Client: What surface does this nanobody cover on its target, the DB domain-containing protein from Caenorhabditis angaria?

The target sequence is MKSQTLFTLLAFVVFSAQETTLPPIVRNASWECGADDISKSFSEFEIHSSCPELRDEINSCCLNHDKCYDDKKGQEYCDDIFCNCMDVRTRPSKECHKTASPTFCHAVRLFGHSAYEQGK

The starting nanobody is QVQLQESGGGLVQPGGSLRLSCIASGRTSSINSVGWFRQVPGKERTFVSGINWSTGSTYYVNSVKGRFTISRDRAKNTVYLQMNSLKPEDTAVYYCAARLLYSFDPYWGQGTQVTVSS

Here is the predicted structure of the unmutated complex.
């Protein structure tokens, strides 16, 4: 009995450490996933149609990515944090984890350079 | 590459109906979602309605809910926007736009004019 309790405690600690490396979840903020109003509208309706329960979790990844770019912390660094945030935060939805997460991650890596440089 | 062609616009009186069509051609197997946008002169394009291509799930802005219906015919590579109870505020150029899987920028049609006037 005591060994099972210790094993459960270890697993809990590992999960807690993972959660503390992510940006905080911001509830009910305006939708920020996208480079412009058009891409934001597409991503918003795509998320609403597949995993609406994760709206704030996903949006918080985008909010942090925008701030990271604005703070000039390095494009690759910002994109790595964003892609990890999307991977972890979409896991509760198989559909969004399979589609939205890789799509959003791929988009910032391919198209983020001009946004990063111009956001000076 | 995907090409989009809108049709079905025109002049109608308030309370009337129109059905817009958007026919897609080219690399249509990769279409992820299709949206309808509209533009009033001097303003930016705004989102109206969208449809997830594979699941058929739909989305509407509040100002058109209950009046507009988006649908698709996958065999014809066509998206429809049925517009009922039209108001003068619905007057705009309507564009369809398609976003492909793993793509950021949408493909656009050339637009179709809808005018609601007494």
């Amino acid at each position: 009995m005591k060994s099972q309790t210790l094993f459960t405690l270890l697993a809990f600690v590992v999960f807690s450490a993972q959660e503390t490396t992510l940006p905080p979840i911001v509830r009910n903020a305006s939708w920020e996933c996208g480079a412009d109003d058009i891409s934001k509208s597409f991503s918003e309706f795509e998320i609403h149609s597949s995993c609406p329960e994760l709206r704030d979790e996903i949006n918080s990844c985008c909010l942090n990515h925008d701030k990271c770019y604005d703070d000039k912390k390095g494009q690759e660094y910002c994109d790595d944090i964003f892609c990890n945030c999307m991977d972890v935060r979409t896991r509760p939805s198989k559909e969004c984890h399979k589609t939205a997460s890789p799509t959003f991650c791929h988009a910032v890596r391919l198209f983020g350079h001009s946004a990063y440089e111009q956001g000076k | 590459q995907v090409q989009l062609q809108e049709s079905g616009g025109g002049l109608v009186q308030p309370g009337g109906s129109l059905r817009l069509s958007c026919i897609a051609s080219g690399r249509t197997s990769s279409i992820n979602s299709v949206g309808w946008f509209r533009q009033v002169p001097g303003k930016e394009r705004t989102f109206v309605s969208g449809i997830n291509w594979s699941t058929g799930s739909t989305y509407y802005v509040n100002s058109v809910k209950g009046r507009f219906t988006i649908s698709r015919d996958r065999a014809k590579n066509t998206v429809y926007l049925q517009m009922n109870s039209l108001k003068p505020e619905d007057t705009a150029v309507y564009y369809c736009a398609a976003r492909l899987l793993y793509s950021f920028d949408p493909y656009w049609g050339q637009g179709t004019q809808v005018t609601v006037s007494s």

Consultant: It covers a helical surface where exposed phenylalanines lie among serines and an acidic side chain, using both its CDR loops and its framework. All structures and outcomes here are computed predictions, not measurements. Numbering runs sequentially along each chain, without an antibody scheme, and residues are the binder's unless I label them as target.

Client: The first round is A97F, at the base of CDR3. What happens?

Consultant: It is predicted to weaken binding. A97 rests against target F42. Phenylalanine also reaches target F45, but R99 loses its contact with target F42 and S33 its packing against target E46. Despite some gains elsewhere, the ring probably crowds its neighbors. The starting sequence remains our working design.

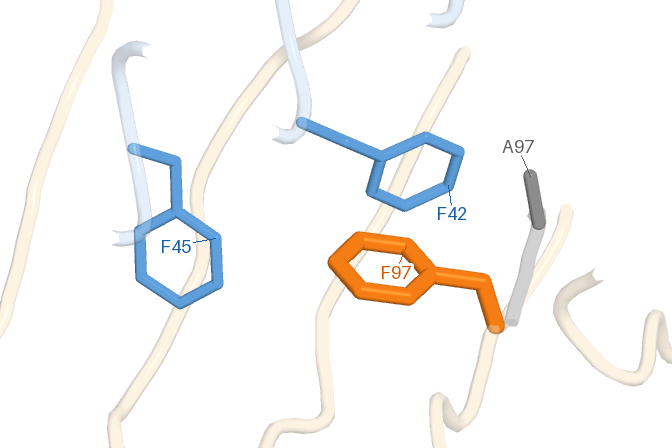
A97F beside target F42 and F45, with the old side chain gray, the new one orange and target residues blue. In every panel, a dashed line is a polar contact in that particular model; some don't hold up in repeat predictions, and the text doesn't count them.

Client: What about S57T, in CDR2?

Consultant: Predicted binding is about the same. Serine and threonine both lie against target S49, and the extra methyl group finds no new partner. The swap is not kept.

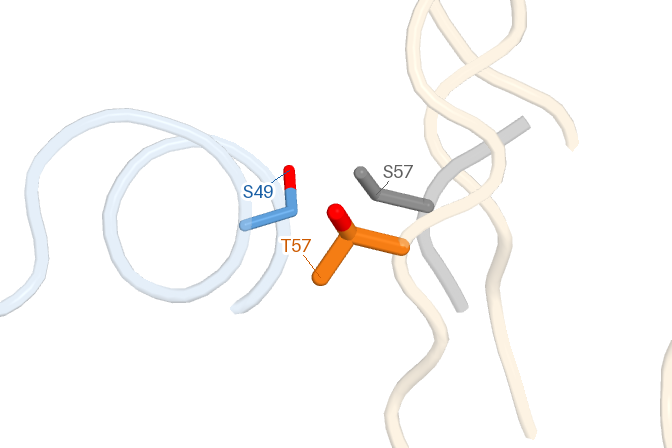
S57T beside target S49.

Client: And N52T, in the same loop?

Consultant: This leaves predicted binding essentially unchanged. Asparagine only grazes target F45, S49 and E95, and threonine grazes the first two. Neither short polar side chain engages the surface much, and N52 stays.

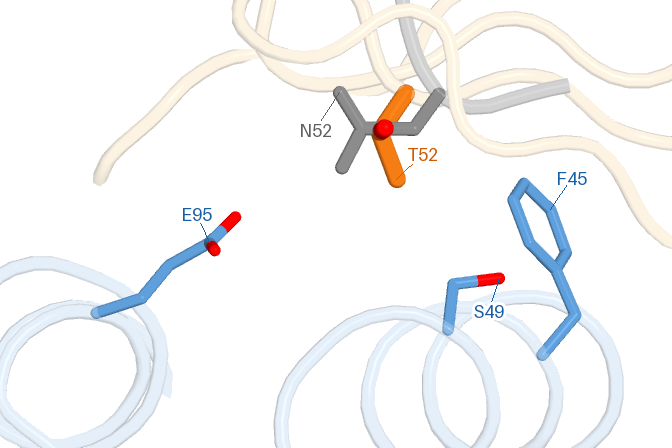
N52T with target F45, S49 and E95.

Client: How does G50S+R99L+Y102R+F104R fare, across CDR2 and CDR3?

Consultant: It is predicted to weaken binding greatly, and the variant has no reliable placement. It gives up the R99 salt bridge to target E46, the Y102 ring against target P102 and T103, and the F104 ring against target S39 and A107. It also adds a side chain near target F45. Any of these could matter.

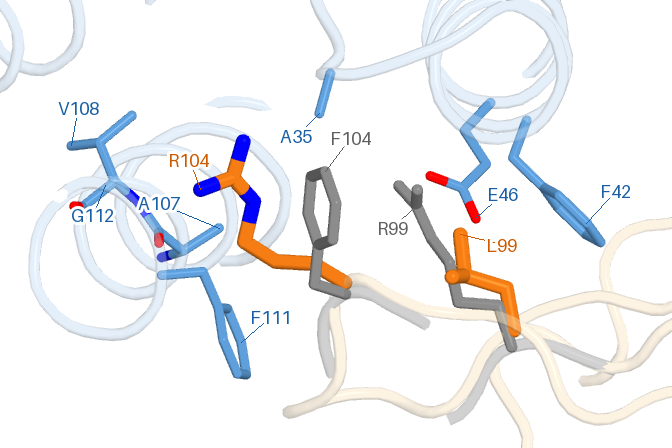
R99L and F104R overlaid on the earlier pose, near target F42, E46, A107 and F111.

Client: What does G35D do in CDR1?

Consultant: This single swap is predicted to weaken binding sharply. G35 sits at the edge of contact with target F42. No trustworthy pose emerges for the variant, but I infer that a charged side chain fits poorly in a tight space beside that ring.

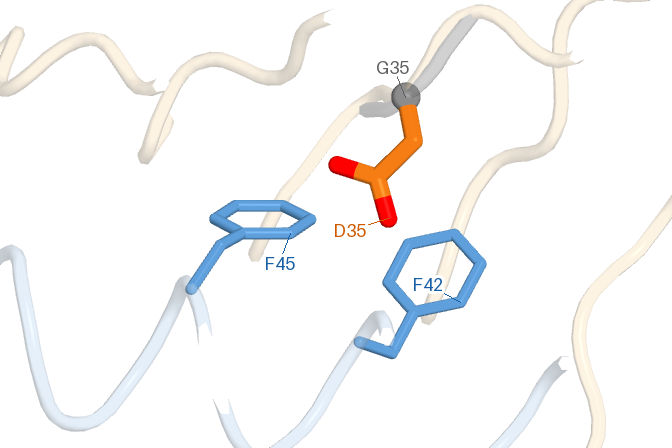
G35D overlaid on the earlier pose, with target F42 and F45.

Client: And R99Y, in CDR3?

Consultant: Tyrosine is predicted to weaken binding greatly. Arginine does two jobs, lying against target F42 and pairing its positive charge with target E46. Tyrosine cannot supply that charge, a plausible cause, although its own contacts are uncertain. R99 stays.

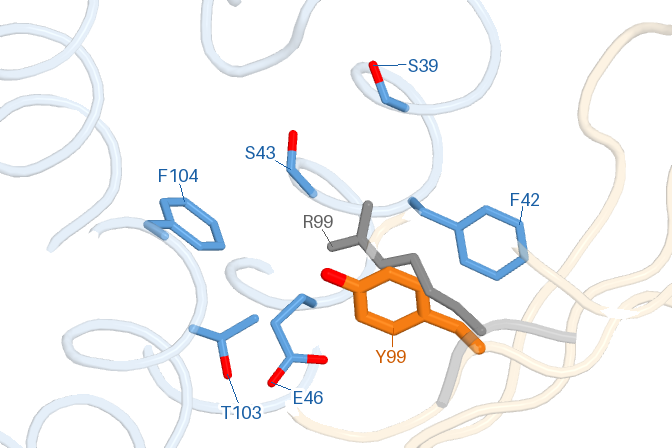
R99Y among target S39, F42, S43 and E46.

Client: What comes of D105I, further along CDR3?

Consultant: It is predicted to strengthen binding, and it enters the working design. Aspartate has no consistent partner, whereas isoleucine meets target F111. The benefit could come from that nonpolar contact or from removing a negative charge near a hydrophobic patch.

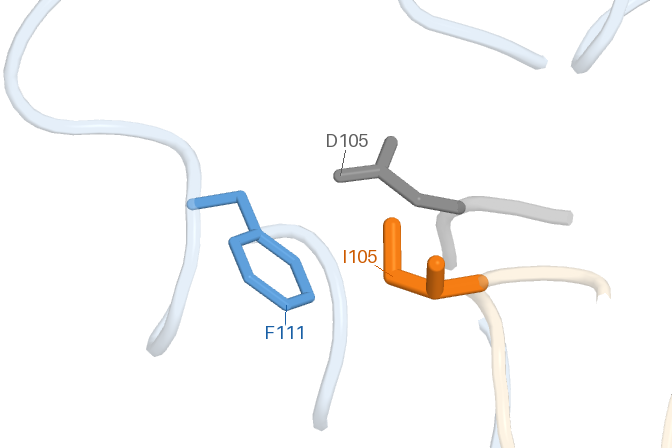
D105I beside target F111.

Client: With I105 in place, how does Y59L in CDR2 do?

Consultant: Leucine is predicted to weaken binding, so Y59 stays. Both side chains contact target F45 and H48, so the partners alone don't explain it. A flat aromatic ring may suit those two rings better than a branched chain does.

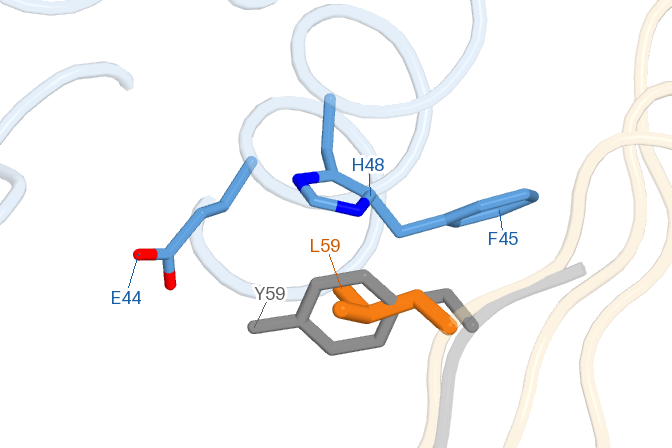
Y59L with target E44, F45 and H48.

Client: What about S57T on this background?

Consultant: It makes no appreciable difference to predicted binding. Either residue sits against target S49, and the working design keeps serine.

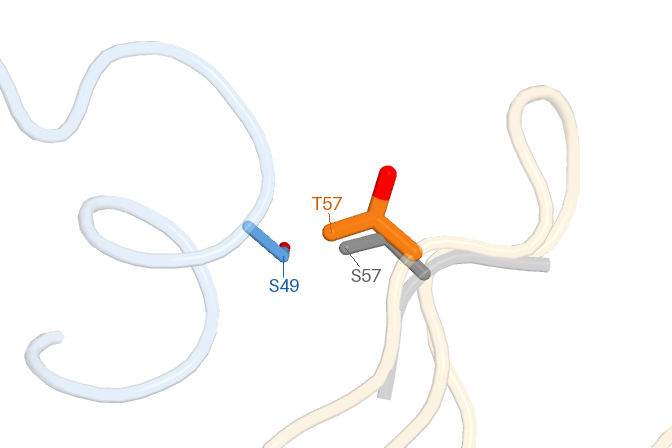
S57T next to target S49.

Client: And N52M, in CDR2?

Consultant: Methionine is predicted to strengthen binding and is carried forward. Where asparagine skims the surface, methionine settles against target E46 and S49, although S57 loosens from target S49. Its longer, flexible chain seems to span a gap that asparagine and threonine leave open. Even polar target residues offer carbon atoms to pack against.

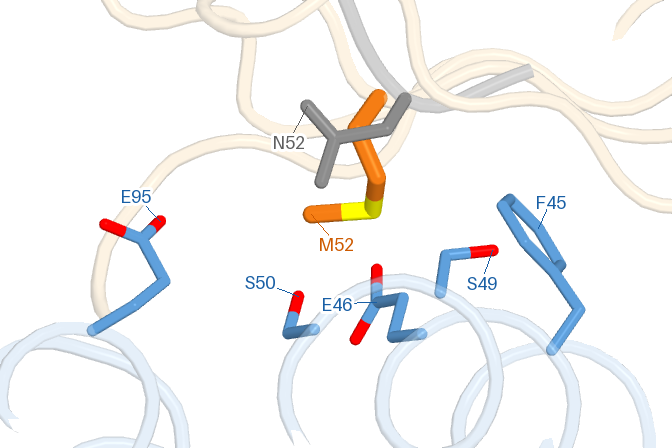
N52M with target F45, E46, S49, S50 and E95.

Client: The next round is G50R+A97G+R99H+S103N. What is the result?

Consultant: Together they are predicted to weaken binding severely, with no dependable pose. A97 and R99 both cover target F42 in the working design, and mostly neutral histidine is a poor replacement in the salt bridge to target E46. Arginine adds bulk near target F45, while S103 has little contact to lose. The blame can't be assigned to one swap.

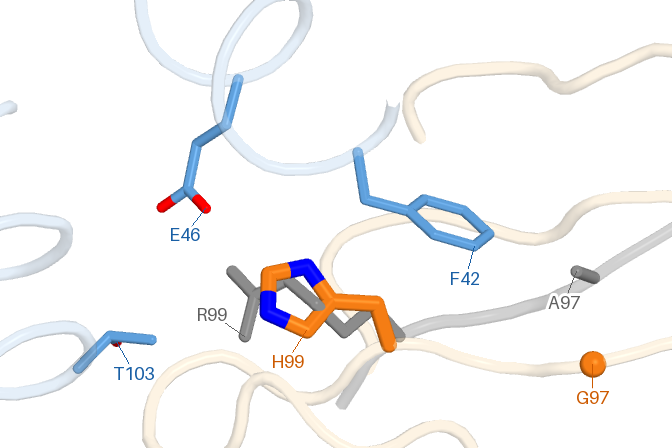
R99H and A97G with target F42, E46 and T103.

Client: How about S33V+R99Y+F104M+P106L?

Consultant: This set is predicted to weaken binding greatly, and its placement is unresolved. Valine lacks the hydroxyl of S33, which hydrogen bonds to target E46. Methionine replaces a ring touching target S39, A107 and F111, and P106L alters a contact with target F42. R99Y is very damaging alone, so we learn little about the other three.

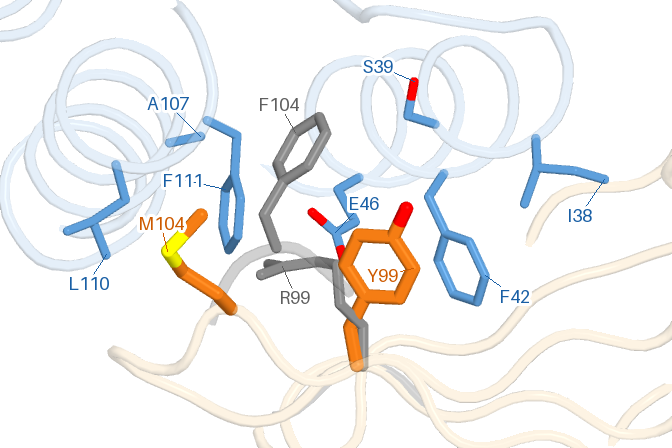
F104M and R99Y overlaid on the earlier pose, near target S39, F42, E46, A107 and F111.

Client: What does S57T do now that M52 is present?

Consultant: Predicted binding holds level. Threonine restores close contact with target S49, and M52 picks up target F45, but added contacts need not bring a net gain. The swap is not adopted in this round.

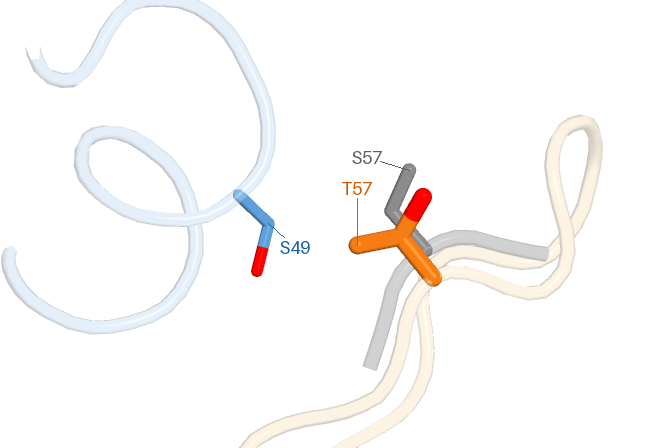
S57T shown with target S49.

Client: And S33V+V34P+T58R+Y59E, across CDR1 and CDR2?

Consultant: The combination is predicted to weaken binding heavily. V33 touches target F42 and F45, but target E46 loses its hydrogen bonds from S33 and N32 and its packing with M52. E59 keeps target F45 and lets go of target H48, while P34 and R58 offer little contact. Stripping partners from target E46 is a likely contributor, though no swap is isolated.

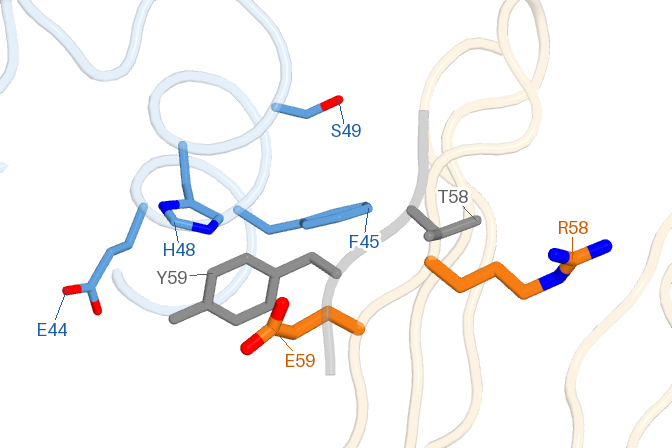
Y59E and T58R with target E44, F45, H48 and S49.

Client: What happens with I105T, in CDR3?

Consultant: Predicted binding is about the same, although threonine has no stable contact with target F111. That suggests the gain from D105I owes more to removing aspartate than to touching the ring. I105 remains in the working design.

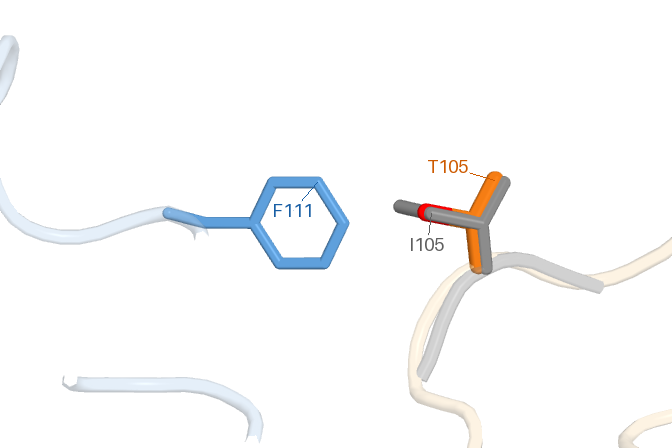
I105T beside target F111.

Client: How does G50V+I51F+M52Y+T58S do, all within CDR2?

Consultant: It is predicted to weaken binding drastically. G50 and I51 only brush target F45, T58 brushes target S49, and M52 fits against target E46 and S49. Enlarging three consecutive residues may overfill the space or distort the loop, but without a credible pose that is conjecture.

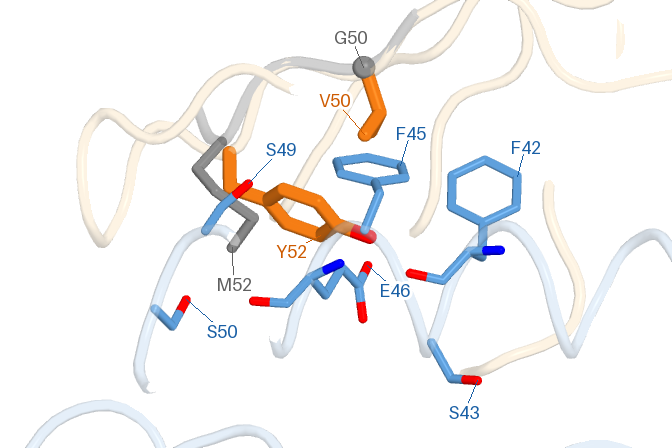
M52Y and G50V overlaid on the earlier pose, near target F42, F45, E46 and S49.

Client: And S33A+G50E+S103T+F104Y, spread over all three loops?

Consultant: These swaps are predicted to weaken binding greatly, leaving the new contacts unknown. Alanine removes a hydroxyl beside target E46, glutamate puts a charge near target F45, and tyrosine adds a polar tip to a ring by target A107 and F111. S103T is a milder change at the margin. Their separate effects can't be untangled.

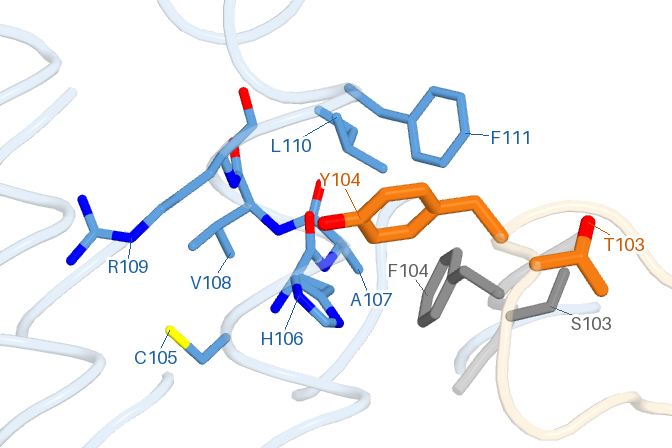
F104Y and S103T overlaid on the earlier pose, near target H106, A107, L110 and F111.

Client: What about S57T+L101P+S103V+P106L?

Consultant: This group is predicted to strengthen binding, and all four swaps join the working design. T57 closes onto target S49, L106 takes over proline's contact with target F42, and P101 and V103 only graze the area around target T103. S33 and F47 gain target F42, and M52 gains target F45. Meanwhile, F37 loses target S41, A97 loses target F42, and F104 loses target A107. Removing one proline and adding another may reshape CDR3 and reseat the binder. S57T alone is neutral, but no single swap can take the credit.

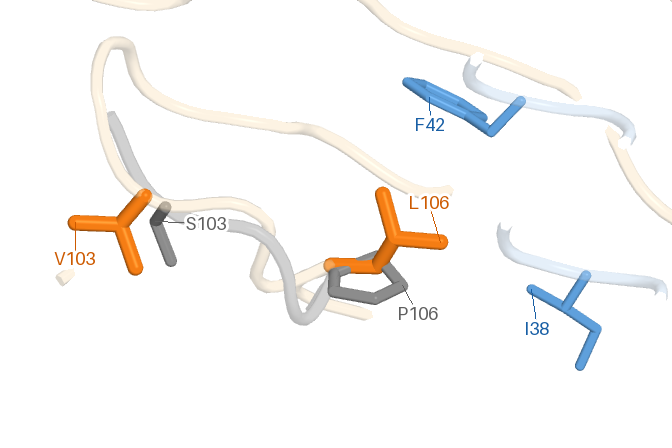
P106L and S103V with target I38 and F42.

Client: What does R99H do by itself on that design?

Consultant: Histidine is predicted to weaken binding, so arginine stays. H99 still lies against target F42 and E46, but a hydrogen bond replaces the salt bridge. S33 loses target F42, and F104 shifts from target F42 and S43 toward target A107 and F111. As with R99Y, the likely lesson is that this position needs arginine's charge and reach.

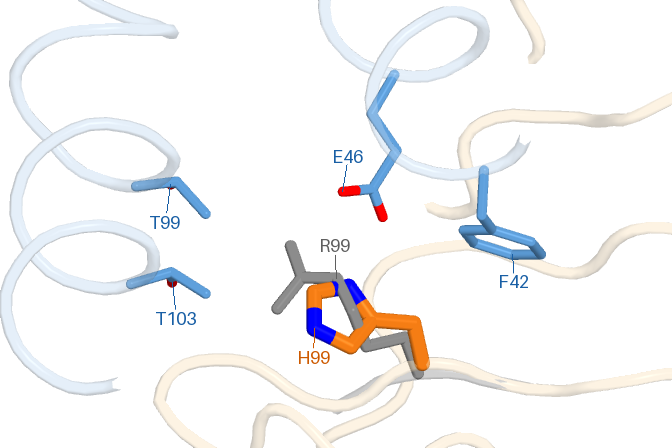
R99H with target F42, E46, T99 and T103.

Client: Which design comes out best overall?

Consultant: The one carrying N52M+S57T+L101P+S103V+D105I+P106L. These swaps are predicted to strengthen binding greatly over the start, and the interface is modelled with confidence.

Its sequence is QVQLQESGGGLVQPGGSLRLSCIASGRTSSINSVGWFRQVPGKERTFVSGIMWSTGTTYYVNSVKGRFTISRDRAKNTVYLQMNSLKPEDTAVYYCAARLPYVFILYWGQGTQVTVSS

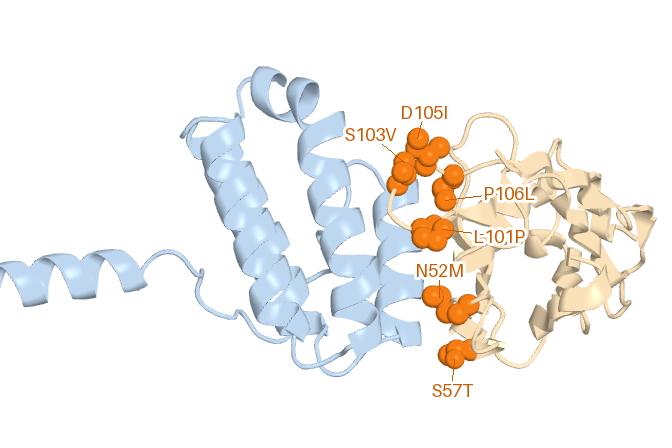
The whole final complex, with the target pale blue, the binder pale orange and side chains that differ from the start as orange spheres.

Client: So what does this target want from a binder?

Consultant: The predictions favor nonpolar cover for target I38, F42 and F45, supplied by framework F37, F47 and W108 together with Y59 and L106. Beside that patch, target E46 wants polar partners: a salt bridge from R99 and hydrogen bonds from N32 and S33. On the other helical stretch, Y102 makes backbone hydrogen bonds with target T103 and H106, while F104 spans target F42 and T103.

They also favor a long, flexible methionine at binder position 52, tyrosine over leucine at 59, and an uncharged residue over aspartate at 105. Position 57 accepts serine or threonine, and P101, V103 and L106 are supported only as a group. They argue against replacing R99, putting aspartate at 35 or forcing a large ring into 97. Keeping S33 and G50 is prudent too, though that evidence comes only from combined swaps.